A phenylalanine stands out on the helical face of S-adenosylmethionine decarboxylase targeted here, in a site that also holds aliphatic, polar and charged side chains. The binder is a helical miniprotein of 63 residues. Every structure and binding outcome below is a computational prediction, not a measurement.

Target sequence: MGVVAIKQIEPAQEVWGIASSIDIYDCDPDKIRDADYIKNFVRDLCDLIDMKRFGETQVVHFGEDEKVAGFSMVQLIETSLISAHFANMTNTTYLDVFSCKPYDPEVVKNFAAGYFGGSTTNINVTYRK

Starting binder: NLSPYEEIIEILEQLRRILAKIVRILLKSGVSEEEVRRVMSEAVPLFEVINRLQEIFRRLARQ

Predicted structure:
């Protein structure tokens, strides 16, 4: 048996894609209500995780039911899509990032939480095959 | 012809892409969750500064 210590590296990419569902609580109310700020976030996130955007970032305010009212965002990327809803009543961001190009969900979570000024987060990661 | 403000906006766009690449390189080597948080606490403000500067110059370019 070999006794050579092998330094661990990040796991090889062995799945088809990574889907992260990220909740960010207690966000800055001005930031999540600013459509241009949301568009900047998407551009900066895509540059950070090296994802190429396809088309414009769609940001639309929905307000029929005040309990869930806020901006929704969709951005196609060449390797899948990013979407979010920014809830006005609770100042909560619900972010989804799905890509077949590998990325670090922890990086996305921490970047998004910092960008929107959230105090706590919840994350669920699905490895799709 | 690009105005000086538009030229600065374009340079700031290049700076953003360089910043993103630097951060990606720093994070590739198996950093801990604590290190990721530390890196993001510095990177997010840098992105925000670049974005604020670009908005200022966009407003000036529209005058």

Each candidate mutates the baseline, the best binder so far, and is compared with it. Mutated positions are always the binder's, and the residues they contact are the target's.

## Candidate 1

In helix 1, Arg17 grazes the target's Asp47. In helix 2, Val36 rests against Val107 and Asn110, and Gln54 brushes Arg43. How does predicted binding shift, if at all, with R17K, V36T and Q54R?

Result: It shifts upward, and this becomes the baseline. Lys17 lies against Asp47, Thr36 keeps only Asn110, and Arg54 nears the like-charged Arg43. The binder's Val23 also reaches Phe111. Closer seating may help, but no single mutation can be credited.

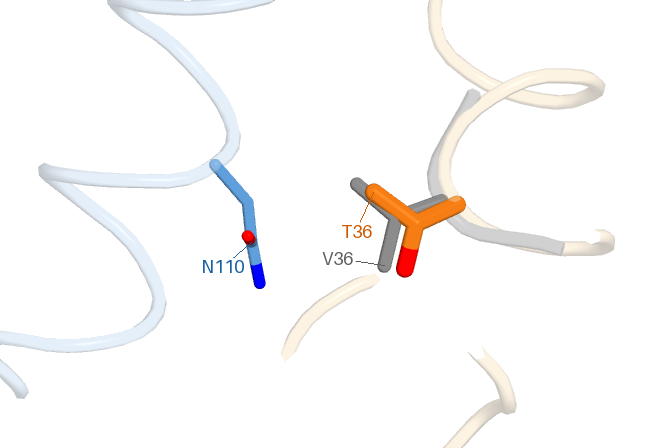
V36T beside the target's Asn110, old binder overlaid on the new pose, with the old side chain gray, the new orange and target residues blue. These views use one predicted model apiece and draw its polar contacts as dashes; the text counts only contacts that most of the models share.

## Candidate 2

Arg16 forms salt bridges with the target's Asp44 and Asp47, Lys17 touches Asp47, Met40 covers Phe111 and Gly114, and Asn51 hydrogen-bonds to Asp44. What are R16Q, K17F, M40Q and N51D likely to do to binding?

Result: Likely diminish it greatly, so the baseline stays. No reliable complex emerges. Removing positive charges and adding a negative one probably suits the target's aspartates poorly.

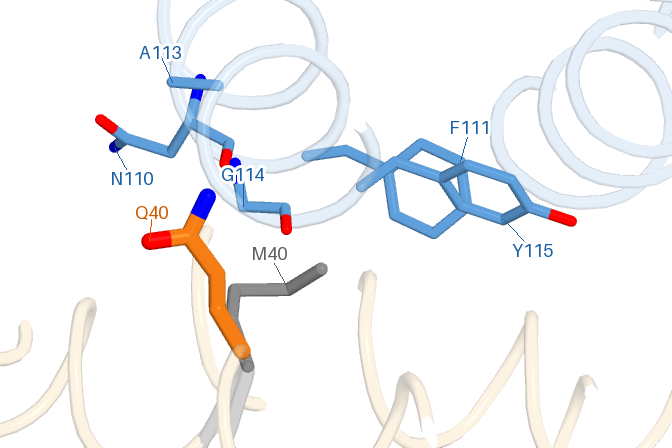
M40Q overlaid on the earlier pose, near the target's Asn110, Phe111 and Gly114.

## Candidate 3

Lys17 touches the target's Asp47, and Leu27 meets Val107, Asn110 and Phe111. Phe47 lies against Asp44, Phe111 and Tyr115, while Glu48 pairs with Lys31 and hydrogen-bonds to Tyr37. Introduce K17S, L27A, F47K and E48Y: what happens to binding?

Result: Predicted binding decreases sharply, and the baseline stands. The binder cannot be placed with confidence, plausibly because it gives up both nonpolar cover for Phe111 and a salt bridge.

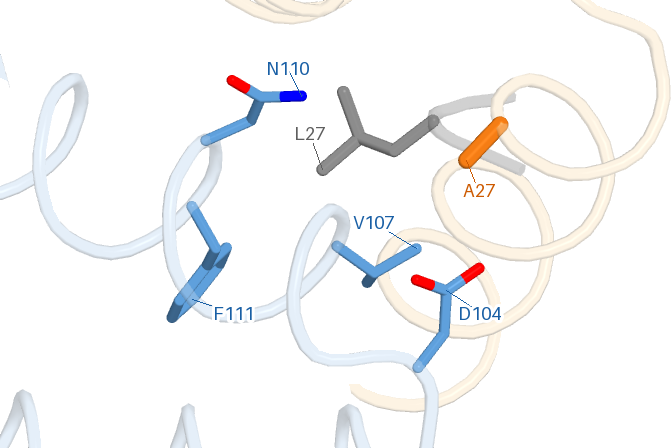
L27A overlaid on the earlier pose, facing the target's Val107, Asn110 and Phe111.

## Candidate 4

On helix 2, Met40 contacts the target's Phe111 and Gly114, while Val44 only skims Lys31, Tyr37, Gly114 and Tyr115. What do M40L and V44I do to binding?

Result: They strengthen predicted binding and are carried forward. Leu40 meets Asn110 and Phe111, and Ile44 settles against Phe111, Gly114 and Tyr115. Isoleucine's extra carbon may fill space beside the glycine, though the two mutations are not tested separately.

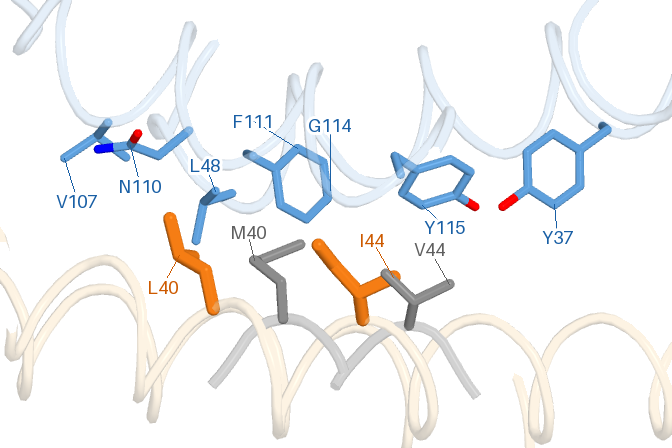
M40L and V44I with target residues including Phe111, Gly114 and Tyr115.

## Candidate 5

Ala20 sits against the target's Asp47, Leu40 contacts Asn110 and Phe111, and Glu48 engages Lys31 and Tyr37. How does modelled binding shift with A20W, L40Q and E48D?

Result: It shifts far downward, and none is kept. The docking becomes uncertain. Added bulk at 20, polarity at 40 and a shorter reach at 48 could each contribute.

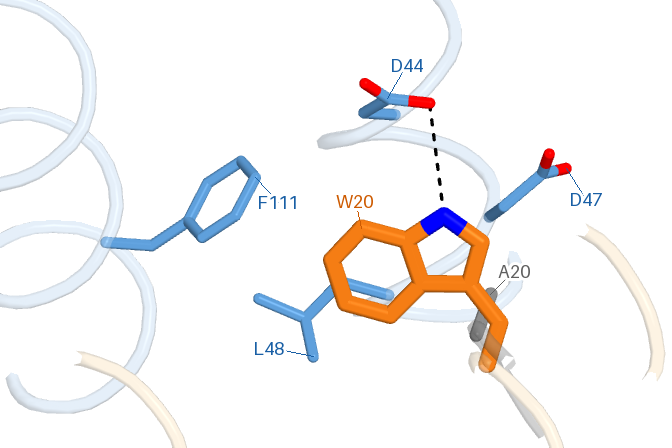
A20W beside the target's Asp44, Asp47, Leu48 and Phe111.

## Candidate 6

Glu33 pairs with the target's Lys109 and hydrogen-bonds to Asn110, but lies near the like-charged Glu106. Arg37 leans on Asn110. What are E33S and R37A likely to do to binding?

Result: Likely nothing, and the baseline is retained. Ser33 has no lasting contact and Ala37 merely grazes Asn110, while the binder's Leu40 gains Leu48 and Val107. The lost contacts may matter little, or be offset by those gains and reduced repulsion.

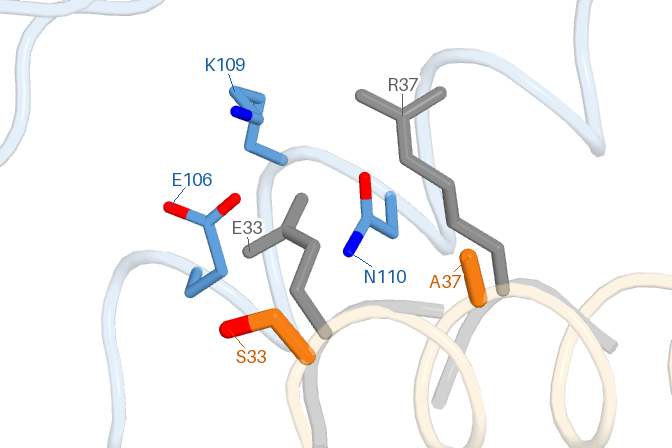
E33S and R37A opposite the target's Glu106, Lys109 and Asn110.

## Candidate 7

Ile11, Ile18 and Ile25 in helix 1 and Val39 in helix 2 make no consistent target contact. Introduce I11E, I18A, I25E and V39L: what happens to binding?

Result: Predicted binding increases, giving a new baseline. The replacements also stay clear of the target, although the binder's Leu40 now reaches Val107. The contacts offer little explanation; an indirect effect on the binder's helices is possible.

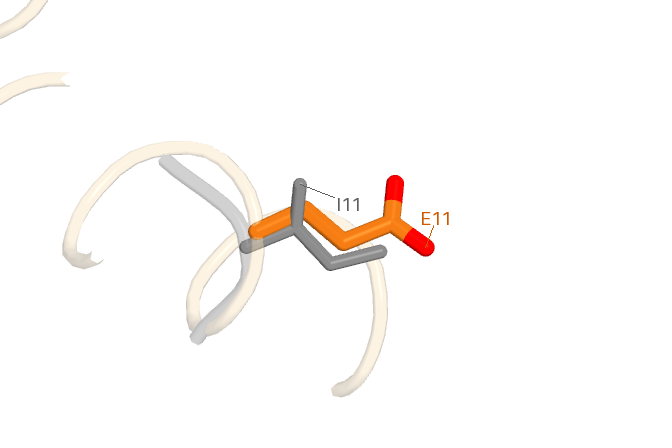
I11E, with no target residue near enough to draw.

## Candidate 8

Arg16 bridges the target's Asp44 and Asp47, Ala20 touches Asp47, and Thr36 brushes Val107 and Asn110. Ile44 covers Phe111, Gly114 and Tyr115. What do R16A, A20S, T36N and I44V do to binding?

Result: They greatly weaken predicted binding and are dropped. Ala16 only grazes Asp44, Ser20 touches Asp47 and Leu48, Asn36 disengages, and Val44 loses Tyr115. Losing Arg16's salt bridges is a likely cost, even though the binder's Arg54 now pairs with Asp44.

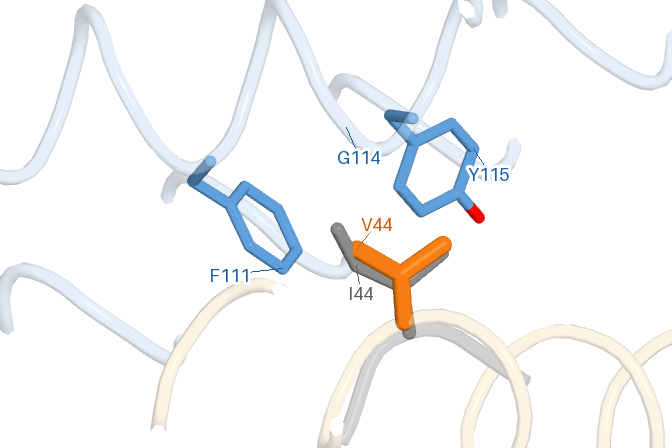
I44V against the target's Phe111, Gly114 and Tyr115.

## Candidate 9

Ser41 and Val49, both in helix 2, have no regular contact with the target. How does predicted binding shift with S41A and V49E?

Result: It shifts steeply downward, leaving the baseline in place. No dependable binding arrangement is found, and the contacts do not explain why.

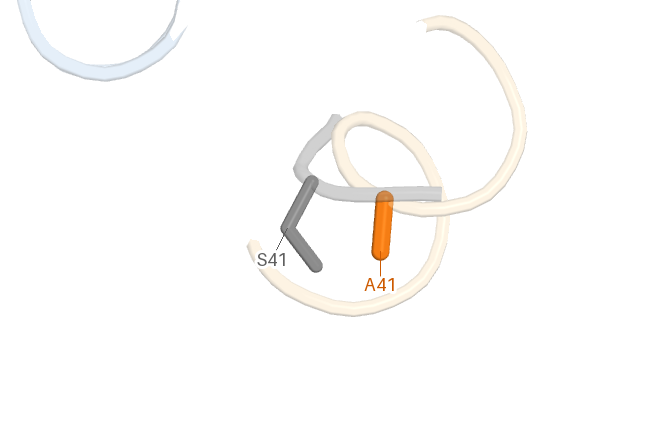
S41A overlaid on the earlier pose, with no target residue near enough to draw.

## Candidate 10

Glu13 lies near the target's like-charged Asp47, and Phe47 rests against Asp44 and Phe111. What are E13H and F47E likely to do to binding?

Result: Likely diminish it severely, and neither is adopted. The complex cannot be modelled reliably. Glu47 would put negative charge beside Asp44 and strip cover from Phe111, probably outweighing any relief at 13.

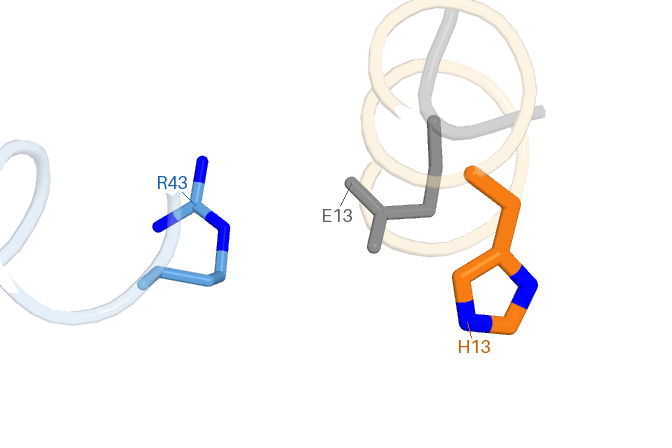
E13H overlaid on the earlier pose, near the target's Arg43.

## Candidate 11

Arg16 pairs with the target's Asp44 and Asp47, and Ala20 touches Asp47. Thr36 skims Val107 and Asn110, while Leu40 contacts both, plus Phe111. Introduce R16Y, A20W, T36Q and L40Q: what happens to binding?

Result: Predicted binding decreases greatly, so the baseline holds. Tyr16 hydrogen-bonds to both aspartates, and Trp20 spreads across them, Leu48 and Phe111. Gln36 hydrogen-bonds to Asn110 and Val107's backbone, and Gln40 to Phe111's backbone. These bonds probably cannot repay the lost salt bridges and nonpolar packing: the binder's Val23 and Leu27 also lose Leu48 and Val107, respectively.

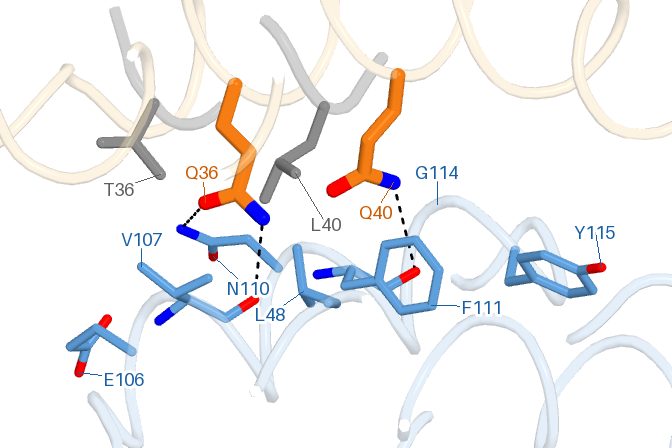
L40Q and T36Q among target residues including Val107, Asn110 and Phe111.

## Candidate 12

Ile22 makes no lasting target contact, and Thr36 lightly touches the target's Val107 and Asn110. What do I22S and T36S do to binding?

Result: Nothing notable; predicted binding holds steady, and the baseline is unchanged. Ser22 stays off the target and Ser36 just brushes Val107, suggesting that neither original side chain contributes much.

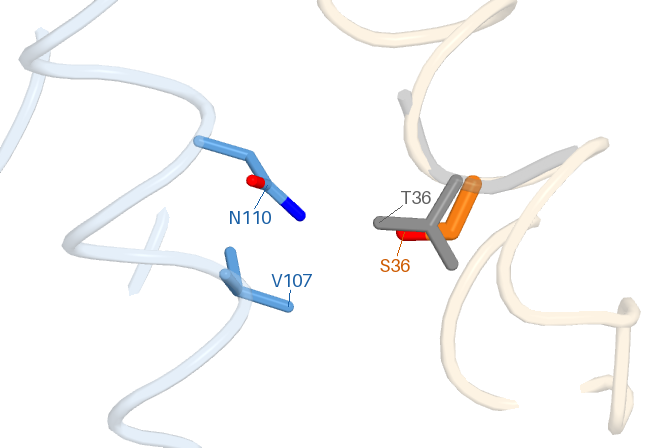
T36S beside the target's Val107 and Asn110.

## Candidate 13

Lys17 grazes the target's Asp47. Asn51 rests on Asn40 and hydrogen-bonds to Arg43 and Asp44, and Arg54 sits near Arg43. How does computed binding shift with K17N, N51H and R54Y?

Result: It shifts far downward, and the mutations are discarded. Asn17 still grazes Asp47, and Tyr54 loses contact. His51 keeps Asn40 and the bond to Asp44, but not the bond to Arg43. Asparagine's compact amide, both donor and acceptor, may fit better, though two positive charges also disappear.

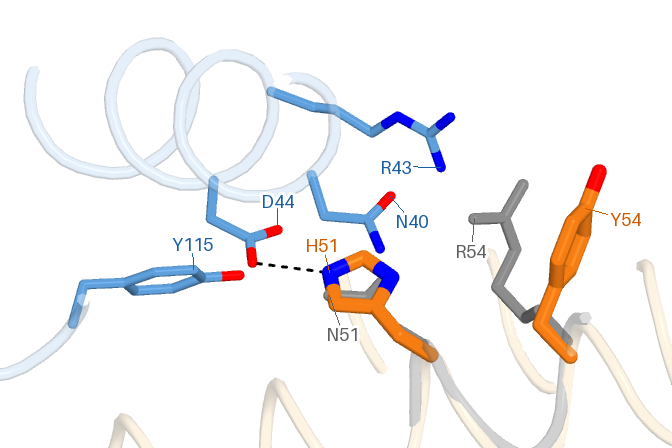
N51H and R54Y near the target's Asn40, Arg43, Asp44 and Tyr115.

## Candidate 14

Arg24 hydrogen-bonds to the backbone of the target's Asp47 and lies against Asp50 in a loop. Arg37 brushes Asn110. What are R24E and R37Y likely to do to binding?

Result: Likely diminish it, so the baseline remains. Tyr37 still brushes Asn110, whereas Glu24 loses the hydrogen bond and faces the like-charged Asp50. Since candidate 6 tolerates losing Arg37, the charge reversal is the likelier cause.

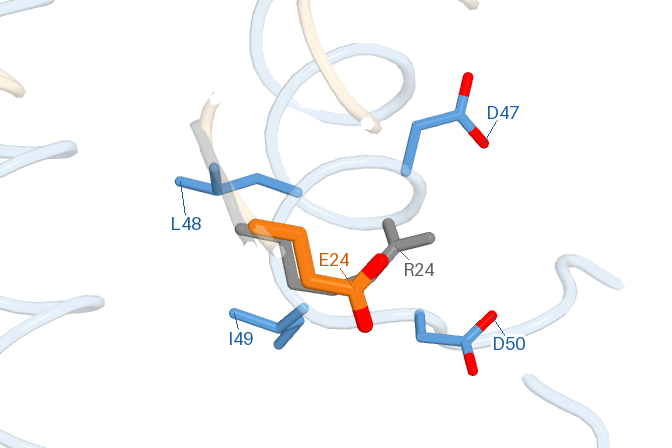
R24E beside the target's Asp47, Leu48, Ile49 and Asp50.

## Candidate 15

Arg16 lies along the target's Arg43 and pairs with Asp44 and Asp47, while Ala20 touches Asp47. Introduce R16E and A20E: what happens to binding?

Result: Predicted binding decreases sharply, and neither is kept. No trustworthy placement emerges, probably because two new carboxylates confront the target's aspartates.

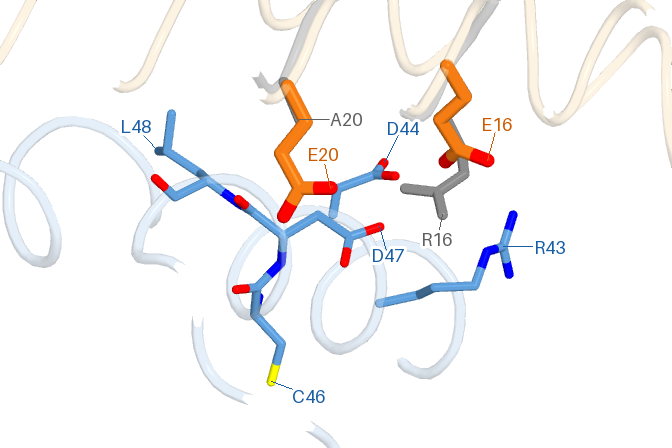
R16E and A20E overlaid on the earlier pose, near the target's Arg43, Asp44 and Asp47.

## Candidate 16

Leu26 has no consistent target contact, and Leu27 touches the target's Val107. Ile44 covers Phe111, Gly114 and Tyr115, and Glu48 engages Lys31 and Tyr37. What do L26A, L27I, I44T and E48Q do to binding?

Result: They weaken predicted binding and are not adopted. Ala26 stays off the target and Ile27 retains Val107. Thr44 keeps only Tyr115, and Gln48 holds Tyr37 but loses the salt bridge to Lys31. Either loss could account for the decline.

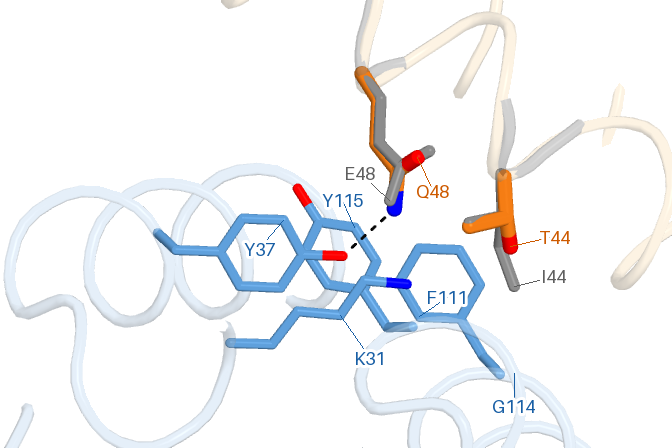
E48Q and I44T near the target's Lys31, Tyr37, Phe111, Gly114 and Tyr115.

## What the predictions favor

The best design is candidate 7, which also carries the mutations of candidates 1 and 4. Its modelled interface is confident, and its predicted binding is far better than the starting binder's.

Final binder: NLSPYEEIIEELEQLRKALAKIVRELLKSGVSEEETRRLLSEAIPLFEVINRLREIFRRLARQ

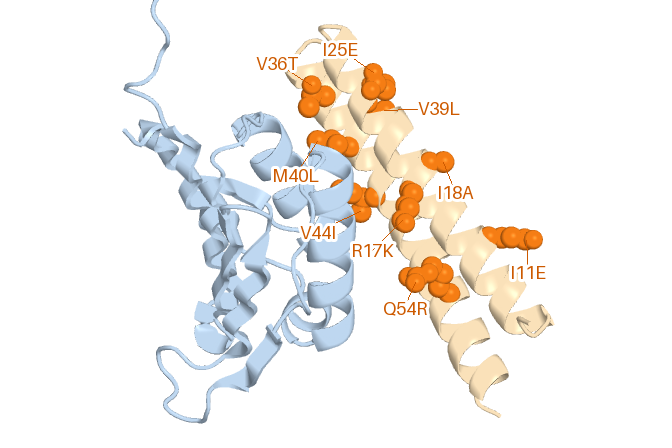
The final complex, target pale blue and binder pale orange, with side chains that differ from the start as orange spheres.

Because mutations come in groups, individual preferences are inferences. The predictions favor nonpolar side chains over the target's Phe111 and its neighbors: the binder's Leu40, Ile44 and Phe47, flanked by Val23 and Leu27 against the target's Leu48 and Val107.

For the target's Asp44, Asp47 and Asp50, they favor arginines at binder positions 16 and 24, with a small alanine at 20. The binder's Asn51 supplies hydrogen bonds to Arg43 and Asp44, and its Glu48 complements Lys31 and Tyr37. Binder positions 22, 33, 36 and 37 tolerate the small replacements of candidates 6 and 12.

The predictions argue against new acidic residues facing the aspartates, against polar or charged replacements over Phe111, and against trading salt bridges for neutral hydrogen bonds. They also warn against assuming that positions away from the interface can be changed freely.